# Editing a nanobody against a phage XkdN-like protein

The target is a phage XkdN-like protein, or possibly one domain of it. Its binding site is mostly helical, with hydrophobic side chains lying beside charged ones.

Target sequence: MQEAFYKENAKAFRERECSIAPRFQRDGKEMLWKIRAISQAENAEIWKKSGEDPKRYESMVLAASVVFPDLKGADLQDSYGVMGAENLLEKMLTAGEFASLQEAVEAVNQ

Starting nanobody: QVQLVESGGGLVQAGGSLRLSCAASGFTAGKNSVYWYRQAPGKEREWVAAIIIPLGFPRYADSVKGRFTISRDNAKNTVYLQMNSLKPEDTAVYYCNVLVYTDEYRKHDYWGQGTQVTVSA

In silico complex, binder last:
Amino acid sequence: MQEAFYKENAKAFRERECSIAPRFQRDGKEMLWKIRAISQAENAEIWKKSGEDPKRYESMVLAASVVFPDLKGADLQDSYGVMGAENLLEKMLTAGEFASLQEAVEAVNQ
Amino acid sequence: QVQLVESGGGLVQAGGSLRLSCAASGFTAGKNSVYWYRQAPGKEREWVAAIIIPLGFPRYADSVKGRFTISRDNAKNTVYLQMNSLKPEDTAVYYCNVLVYTDEYRKHDYWGQGTQVTVSA
Repeated sequence: MQEAFYKENAKAFRERECSIAPRFQRDGKEMLWKIRAISQAENAEIWKKSGEDPKRYESMVLAASVVFPDLKGADLQDSYGVMGAENLLEKMLTAGEFASLQEAVEAVNQ
Repeated sequence: QVQLVESGGGLVQAGGSLRLSCAASGFTAGKNSVYWYRQAPGKEREWVAAIIIPLGFPRYADSVKGRFTISRDNAKNTVYLQMNSLKPEDTAVYYCNVLVYTDEYRKHDYWGQGTQVTVSA
């Protein structure tokens, strides 16, 4: 009974593949994004790293939630002329795609 | 078409309470981060409180933690700021703010006209 709460017996945090930005394709097929849930410890650390700036925190939570594509990849960031995964998202996504990412991240954390 | 209308400001004695409202139209408040800022005369605008998407948890500036509570009523498309234990240094014009996608390429930064809060000693 109590053992069900041990880490080794718990299911991992949710991950989900979803359509965020259909214009990113390979061989004419959309590349899906992989989004993960954020632990409360991670959430608290992101808030601290944001300098407690609510608008910066919002972008940083989104960036941290993305498993694929690798937003920390140097080549990807360089192709958009930015440094930092949160800055990459703002440069690489349209406003509508950014909103779609927000919805996906919200859903995976439910 | 996006509008934010603040109300509920006024004059109150120190230690008193006020509830501010931010009535939203042209977007869904429950699907957007909504922020409260304030600006005292001769000072820069400062952030006070927010409900931040995607996680939806309220956040507060250190100066108001424990005294202010942000909430929303999705049926009325309205965000509230409950301000308790008010101090003279809380005197300011209070603004609600939202970043909303109104076209494919850009968030637009919308502000209400503000509501005056004056806290007397």

Numbering runs sequentially along each chain and follows no antibody scheme. All structures and binding effects here come from computation, not experiment.

## 1. What does leucine do at position 54?

Pro54Leu changes a proline in the binder's CDR2 loop that rests against target Val61, Leu62, Val105 and Glu106. The edit is predicted to strengthen binding and becomes the best design so far. Leucine keeps the hydrophobic partners, although it loses Glu106, and probably fills their patch better.

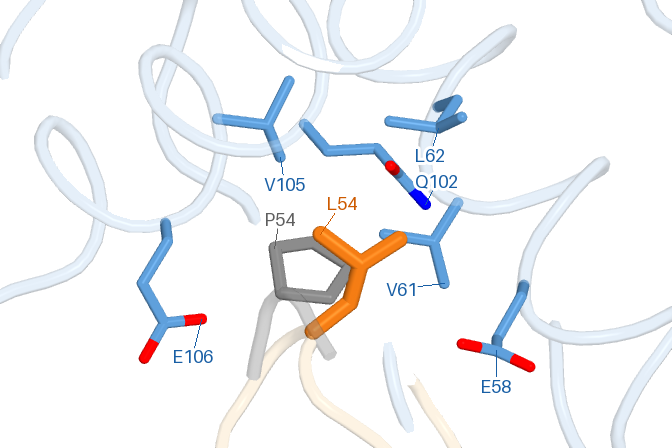
Pro54Leu beside target Val61, Leu62 and Val105, with the old side chain gray, the new one orange and target residues blue. Each close-up shows one of several predicted models, with close polar atoms joined by dashes; the text follows the consensus of the predictions, so the two can differ.

## 2. What about glycine at 33 and phenylalanine at 54?

Ser33Gly/Leu54Phe removes a CDR1 hydrogen bond to target Glu58 and enlarges the leucine on the hydrophobic patch. This mutant ranks far lower, with no reliable bound structure. The missing hydroxyl, a crowded ring or both could be responsible.

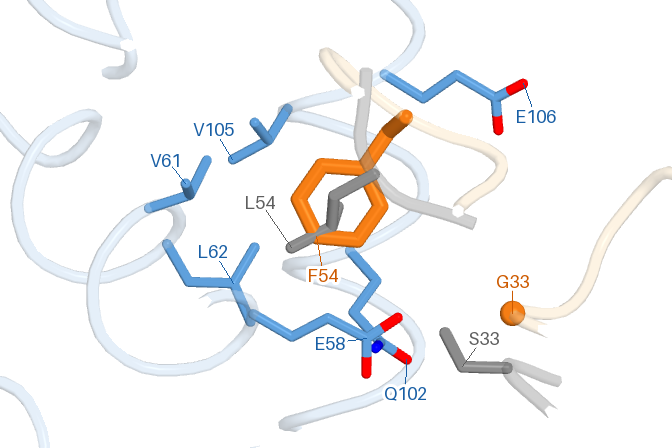
Ser33Gly/Leu54Phe near target Glu58, Val61 and Leu62.

## 3. How do hydroxyl groups fare at 52 and 109?

Ile52Ser/Asp109Thr replaces a CDR2 isoleucine touching target Pro54, Tyr57 and Glu58, and a CDR3 aspartate salt-bridged to target Lys55. Predicted binding weakens sharply, and the binder cannot be placed confidently. Serine offers less hydrophobic surface and threonine has no charge, so either may contribute.

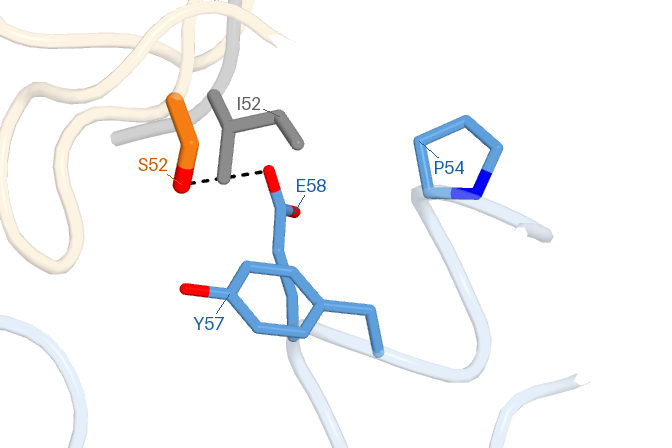
Ile52Ser with target Pro54, Tyr57 and Glu58.

## 4. What do beta-branched residues do at 54 and 55?

In Leu54Ile/Leu55Thr, the first leucine covers the hydrophobic patch, while the second touches target Asn43, Val61 and Asn109. The ranking stays about level, and neither edit is kept. Ile54 still meets Val61 and Leu62, and Thr55 retains Val61, which may preserve enough packing.

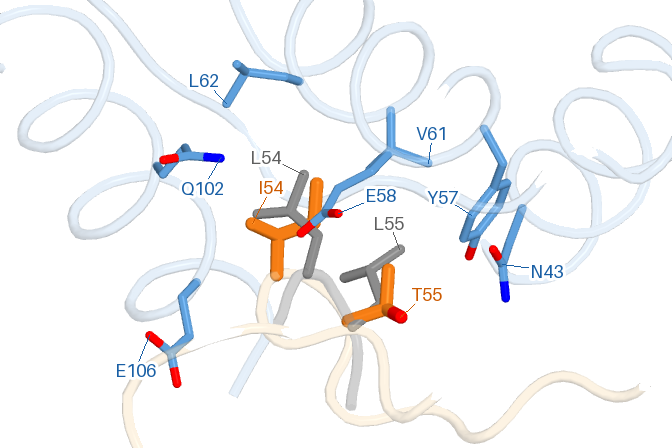
Leu54Ile/Leu55Thr near target Asn43, Val61 and Leu62.

## 5. What happens when two tyrosines are replaced?

Tyr35Asp/Tyr105Leu changes both CDR1 and CDR3. Tyr35 lies against target Pro54 and Lys55 and hydrogen-bonds to Glu58, while Tyr105 touches target Thr94. The mutant is a far poorer predicted binder, with no dependable placement. Aspartate may repel Glu58, though this pair cannot assign the cause.

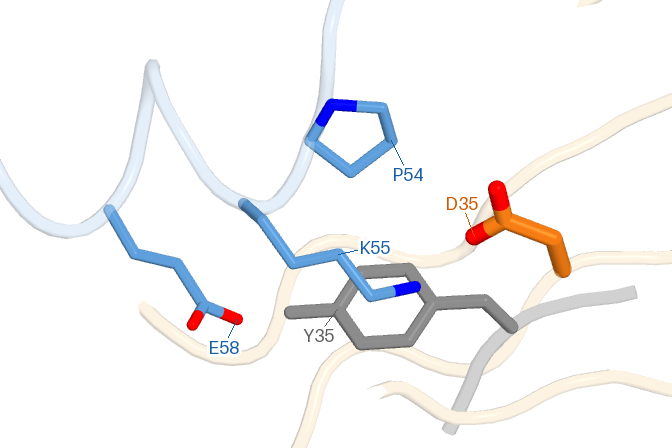
Tyr35Asp with target Pro54, Lys55 and Glu58.

## 6. How do histidine and aspartate behave in CDR2?

Leu55His/Arg59Asp alters the leucine touching target Asn43, Val61 and Asn109, and an arginine that leans on target Trp47 and hydrogen-bonds to Tyr57. It ranks much lower and yields no trustworthy complex. Aspartate lacks arginine's reach and positive charge, a plausible cause, but histidine may also fit poorly.

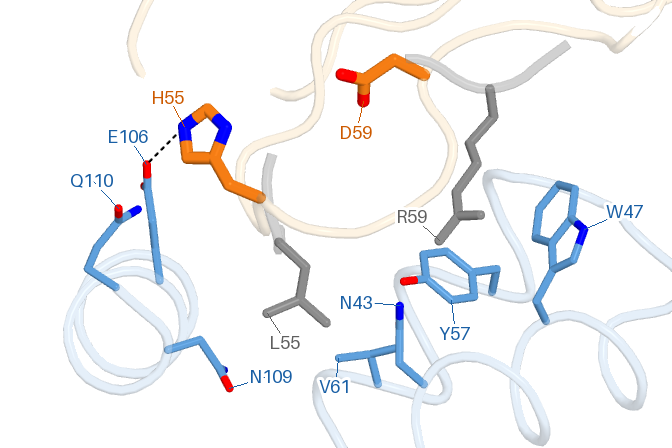
Leu55His/Arg59Asp near target Asn43, Trp47, Tyr57 and Val61.

## 7. What do smaller side chains do at 102 and 106?

Thr102Ser/Arg106Gly trims two CDR3 residues: the threonine grazes target Ala95, and the arginine has no consistent partner. The pair is predicted to strengthen binding, and both edits join the best design so far.

Each new residue only brushes Ala95. Elsewhere, binder Asp103 gains a hydrogen bond to the target's Gly96 backbone, and binder Arg59 to target Asn43. The benefit may therefore be indirect, perhaps through loop shape.

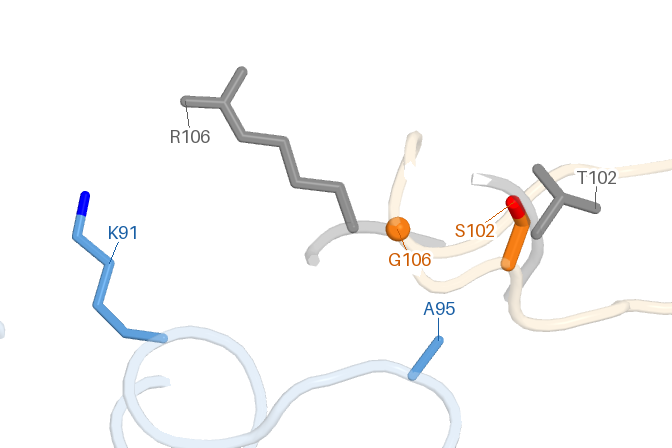
Thr102Ser/Arg106Gly near target Lys91 and Ala95.

## 8. What if two partners of target Lys55 change?

Leu99Gln/Asp109Tyr replaces a CDR3 leucine lying against target Lys55 and the aspartate that pairs with its charge. This is a much poorer predicted binder. Gln99 makes no lasting contact, and Tyr109 touches the lysine but cannot form a salt bridge. Either loss could explain the drop.

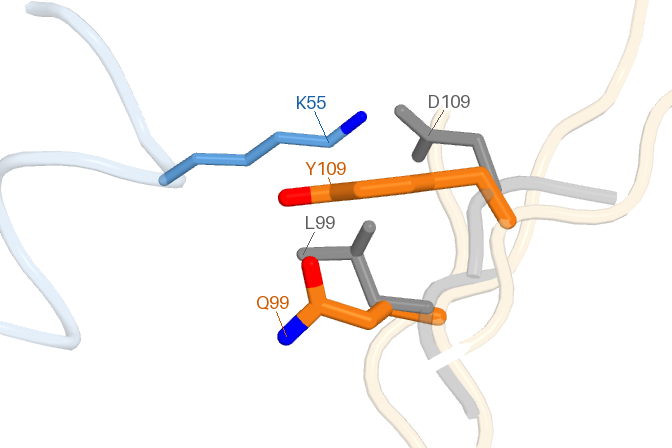
Leu99Gln/Asp109Tyr around target Lys55.

## 9. What does aspartate at 35 do alone?

Tyr35Asp now comes by itself, replacing the tyrosine that meets target Pro54, Lys55 and Glu58. It ranks far lower, again without a credible bound arrangement. This edit is thus enough for a large predicted loss, probably because it removes the ring and hydrogen bond while bringing negative charge near Glu58.

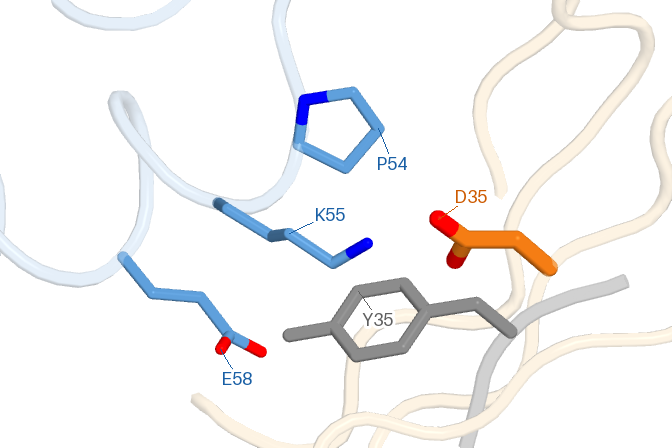
The single edit Tyr35Asp beside target Pro54, Lys55 and Glu58.

## 10. How does asparagine compare with tyrosine at 101?

Tyr101Asn replaces a CDR3 ring resting on target Ala95, Phe98 and Gln102. The edit is predicted to weaken binding. Asparagine retains only Ala95, and the hydrogen bonds gained with mutant 7 disappear. A short polar side chain seems unable to cover this surface.

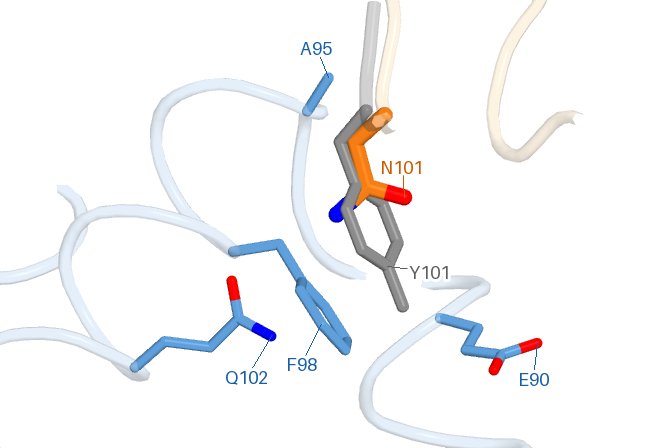
Tyr101Asn near target Ala95, Phe98 and Gln102.

## 11. What does leucine do at 102?

Ser102Leu enlarges a binder residue that only skims target Ala95. The mutant ranks lower. Leucine makes the same glancing contact, and binder Leu54 loses touch with target Gln102, but the contacts offer no clear explanation.

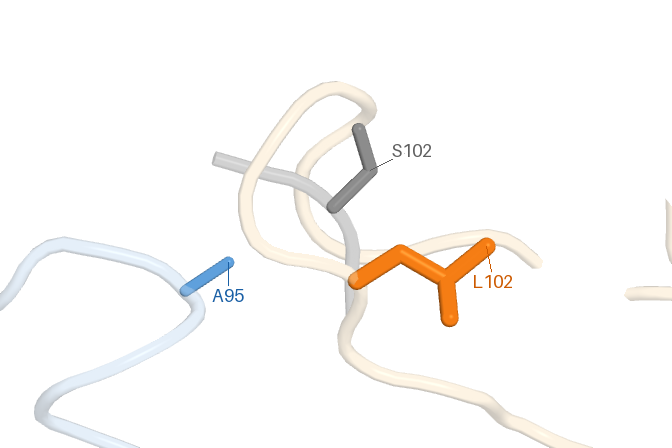
Ser102Leu beside target Ala95.

## 12. How does a positive charge fare at 54?

Leu54Lys changes the binder leucine now touching target Glu58, Val61, Leu62, Gln102 and Val105. The result is a poorer predicted binder. Lysine keeps only Gln102 and forms no salt bridge with nearby glutamates, suggesting that hydrophobic packing matters more than charge here.

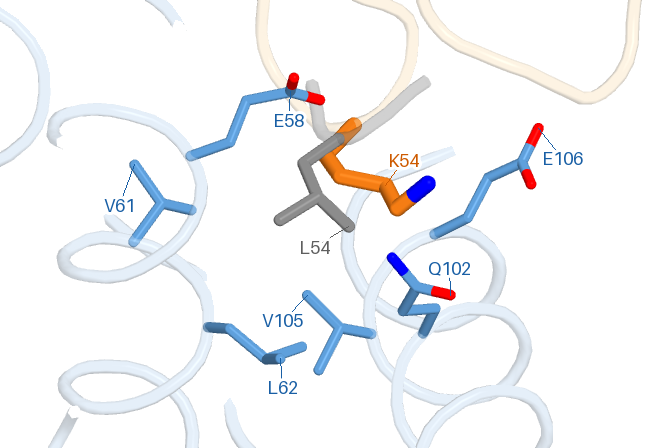
Leu54Lys among target Glu58, Val61, Leu62, Gln102 and Val105.

## 13. What follows from replacing both isoleucines at 52 and 53?

In Ile52Leu/Ile53Arg, the first isoleucine sits against target Tyr57 and Glu58, while the second lightly contacts Glu58 and Glu106. The mutant ranks higher and becomes the best design so far.

Leu52 keeps the same partners. Arg53 lies along target Gln102, hydrogen-bonds to it and forms a salt bridge with Glu106. These bonds are the likeliest explanation, although neither edit is tested alone.

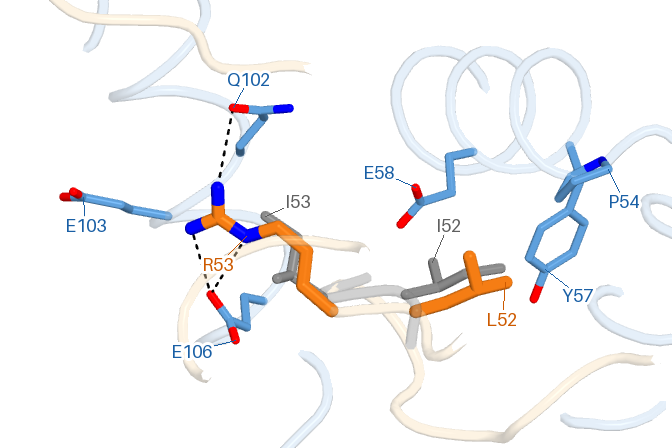
Ile52Leu/Ile53Arg near target Tyr57, Glu58, Gln102 and Glu106.

## 14. What happens when residues 54 and 55 shrink?

Leu54Gly/Leu55Val cuts back the binder leucines that together cover target Val61, Leu62, Val105 and their neighbors. Predicted binding weakens. Gly54 merely grazes Glu106, and Val55 has no stable partner, so the hydrophobic patch is probably left underfilled.

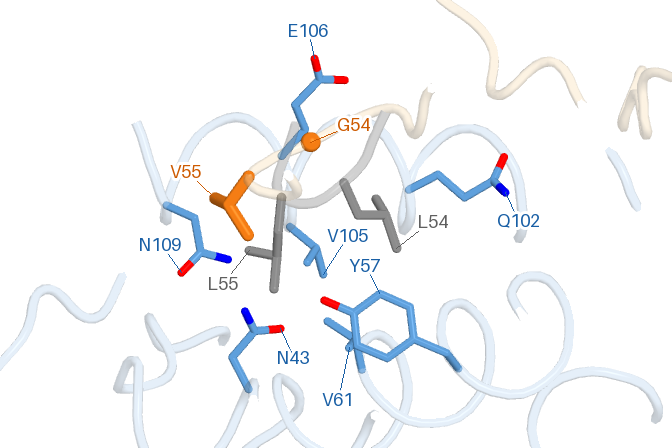
Leu54Gly/Leu55Val near target Val61, Val105 and Glu106.

## 15. What does threonine at 55 do alone?

Leu55Thr replaces only the leucine touching target Asn43, Val61 and Asn109. It ranks about the same and is not carried forward. Threonine keeps Val61 and adds a hydrogen bond to target Tyr57, which may offset the lost asparagine contacts.

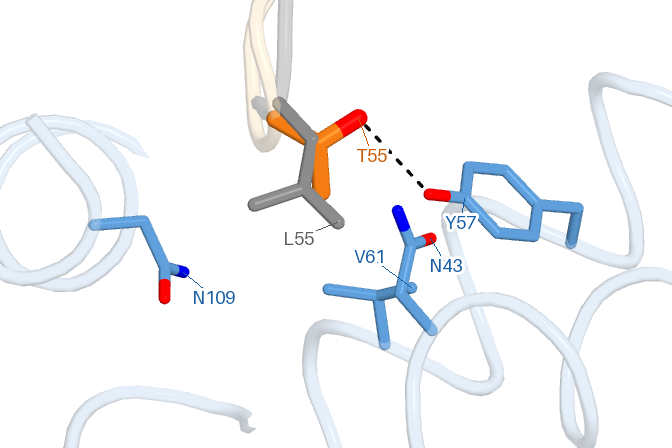
Leu55Thr near target Asn43, Tyr57, Val61 and Asn109.

## 16. How do lysine at 35 and serine at 101 fare?

Tyr35Lys/Tyr101Ser replaces the tyrosine on target Pro54, Lys55 and Glu58, and another that now hydrogen-bonds to target Glu90 and covers Ala95, Phe98 and Ala99. The mutant ranks far lower, and its placement is unresolved. Both positions fared poorly without their rings earlier, so both edits may contribute.

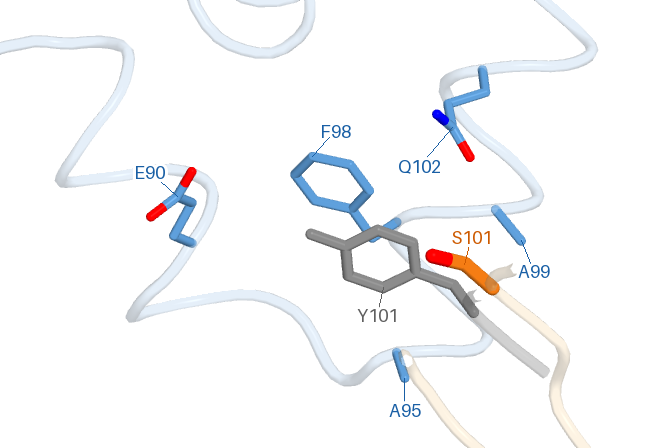
Tyr101Ser near target Glu90, Ala95, Phe98 and Ala99.

## What does this target want from a binder?

The best design overall is mutant 13, carrying Ile52Leu/Ile53Arg/Pro54Leu/Thr102Ser/Arg106Gly. It is a far better predicted binder than the starting nanobody, though its modelled interface is only moderately confident.

Final sequence: QVQLVESGGGLVQAGGSLRLSCAASGFTAGKNSVYWYRQAPGKEREWVAAILRLLGFPRYADSVKGRFTISRDNAKNTVYLQMNSLKPEDTAVYYCNVLVYSDEYGKHDYWGQGTQVTVSA

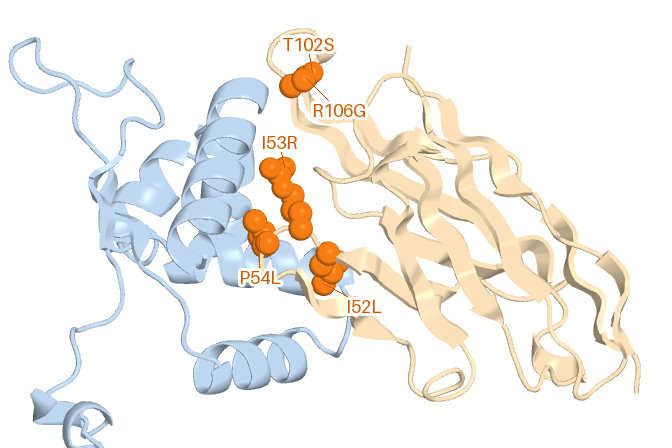
The final complex, with the target pale blue, the binder pale orange and side chains changed from the start as orange spheres.

The predictions favor an aliphatic side chain such as leucine at binder position 54, against target Val61, Leu62 and Val105. They also favor tyrosines at 35, beside target Pro54, Lys55 and Glu58, and at 101, over target Ala95 and Phe98. Position 55 accepts leucine or threonine.

Support from paired edits is less direct. It points to a hydrophobic residue at 52, arginine at 53 for target Gln102 and Glu106, and small residues at 102 and 106. It also suggests keeping binder Ser33 for target Glu58, Arg59 for target Trp47 and Tyr57, and Leu99 and Asp109 for target Lys55.

The single edits that the predictions most clearly advise avoiding are aspartate at 35, lysine at 54, asparagine at 101 and leucine at 102. Overall, they favor hydrophobic cover for the target's nonpolar patches, with complementary charges where its charged side chains are within reach.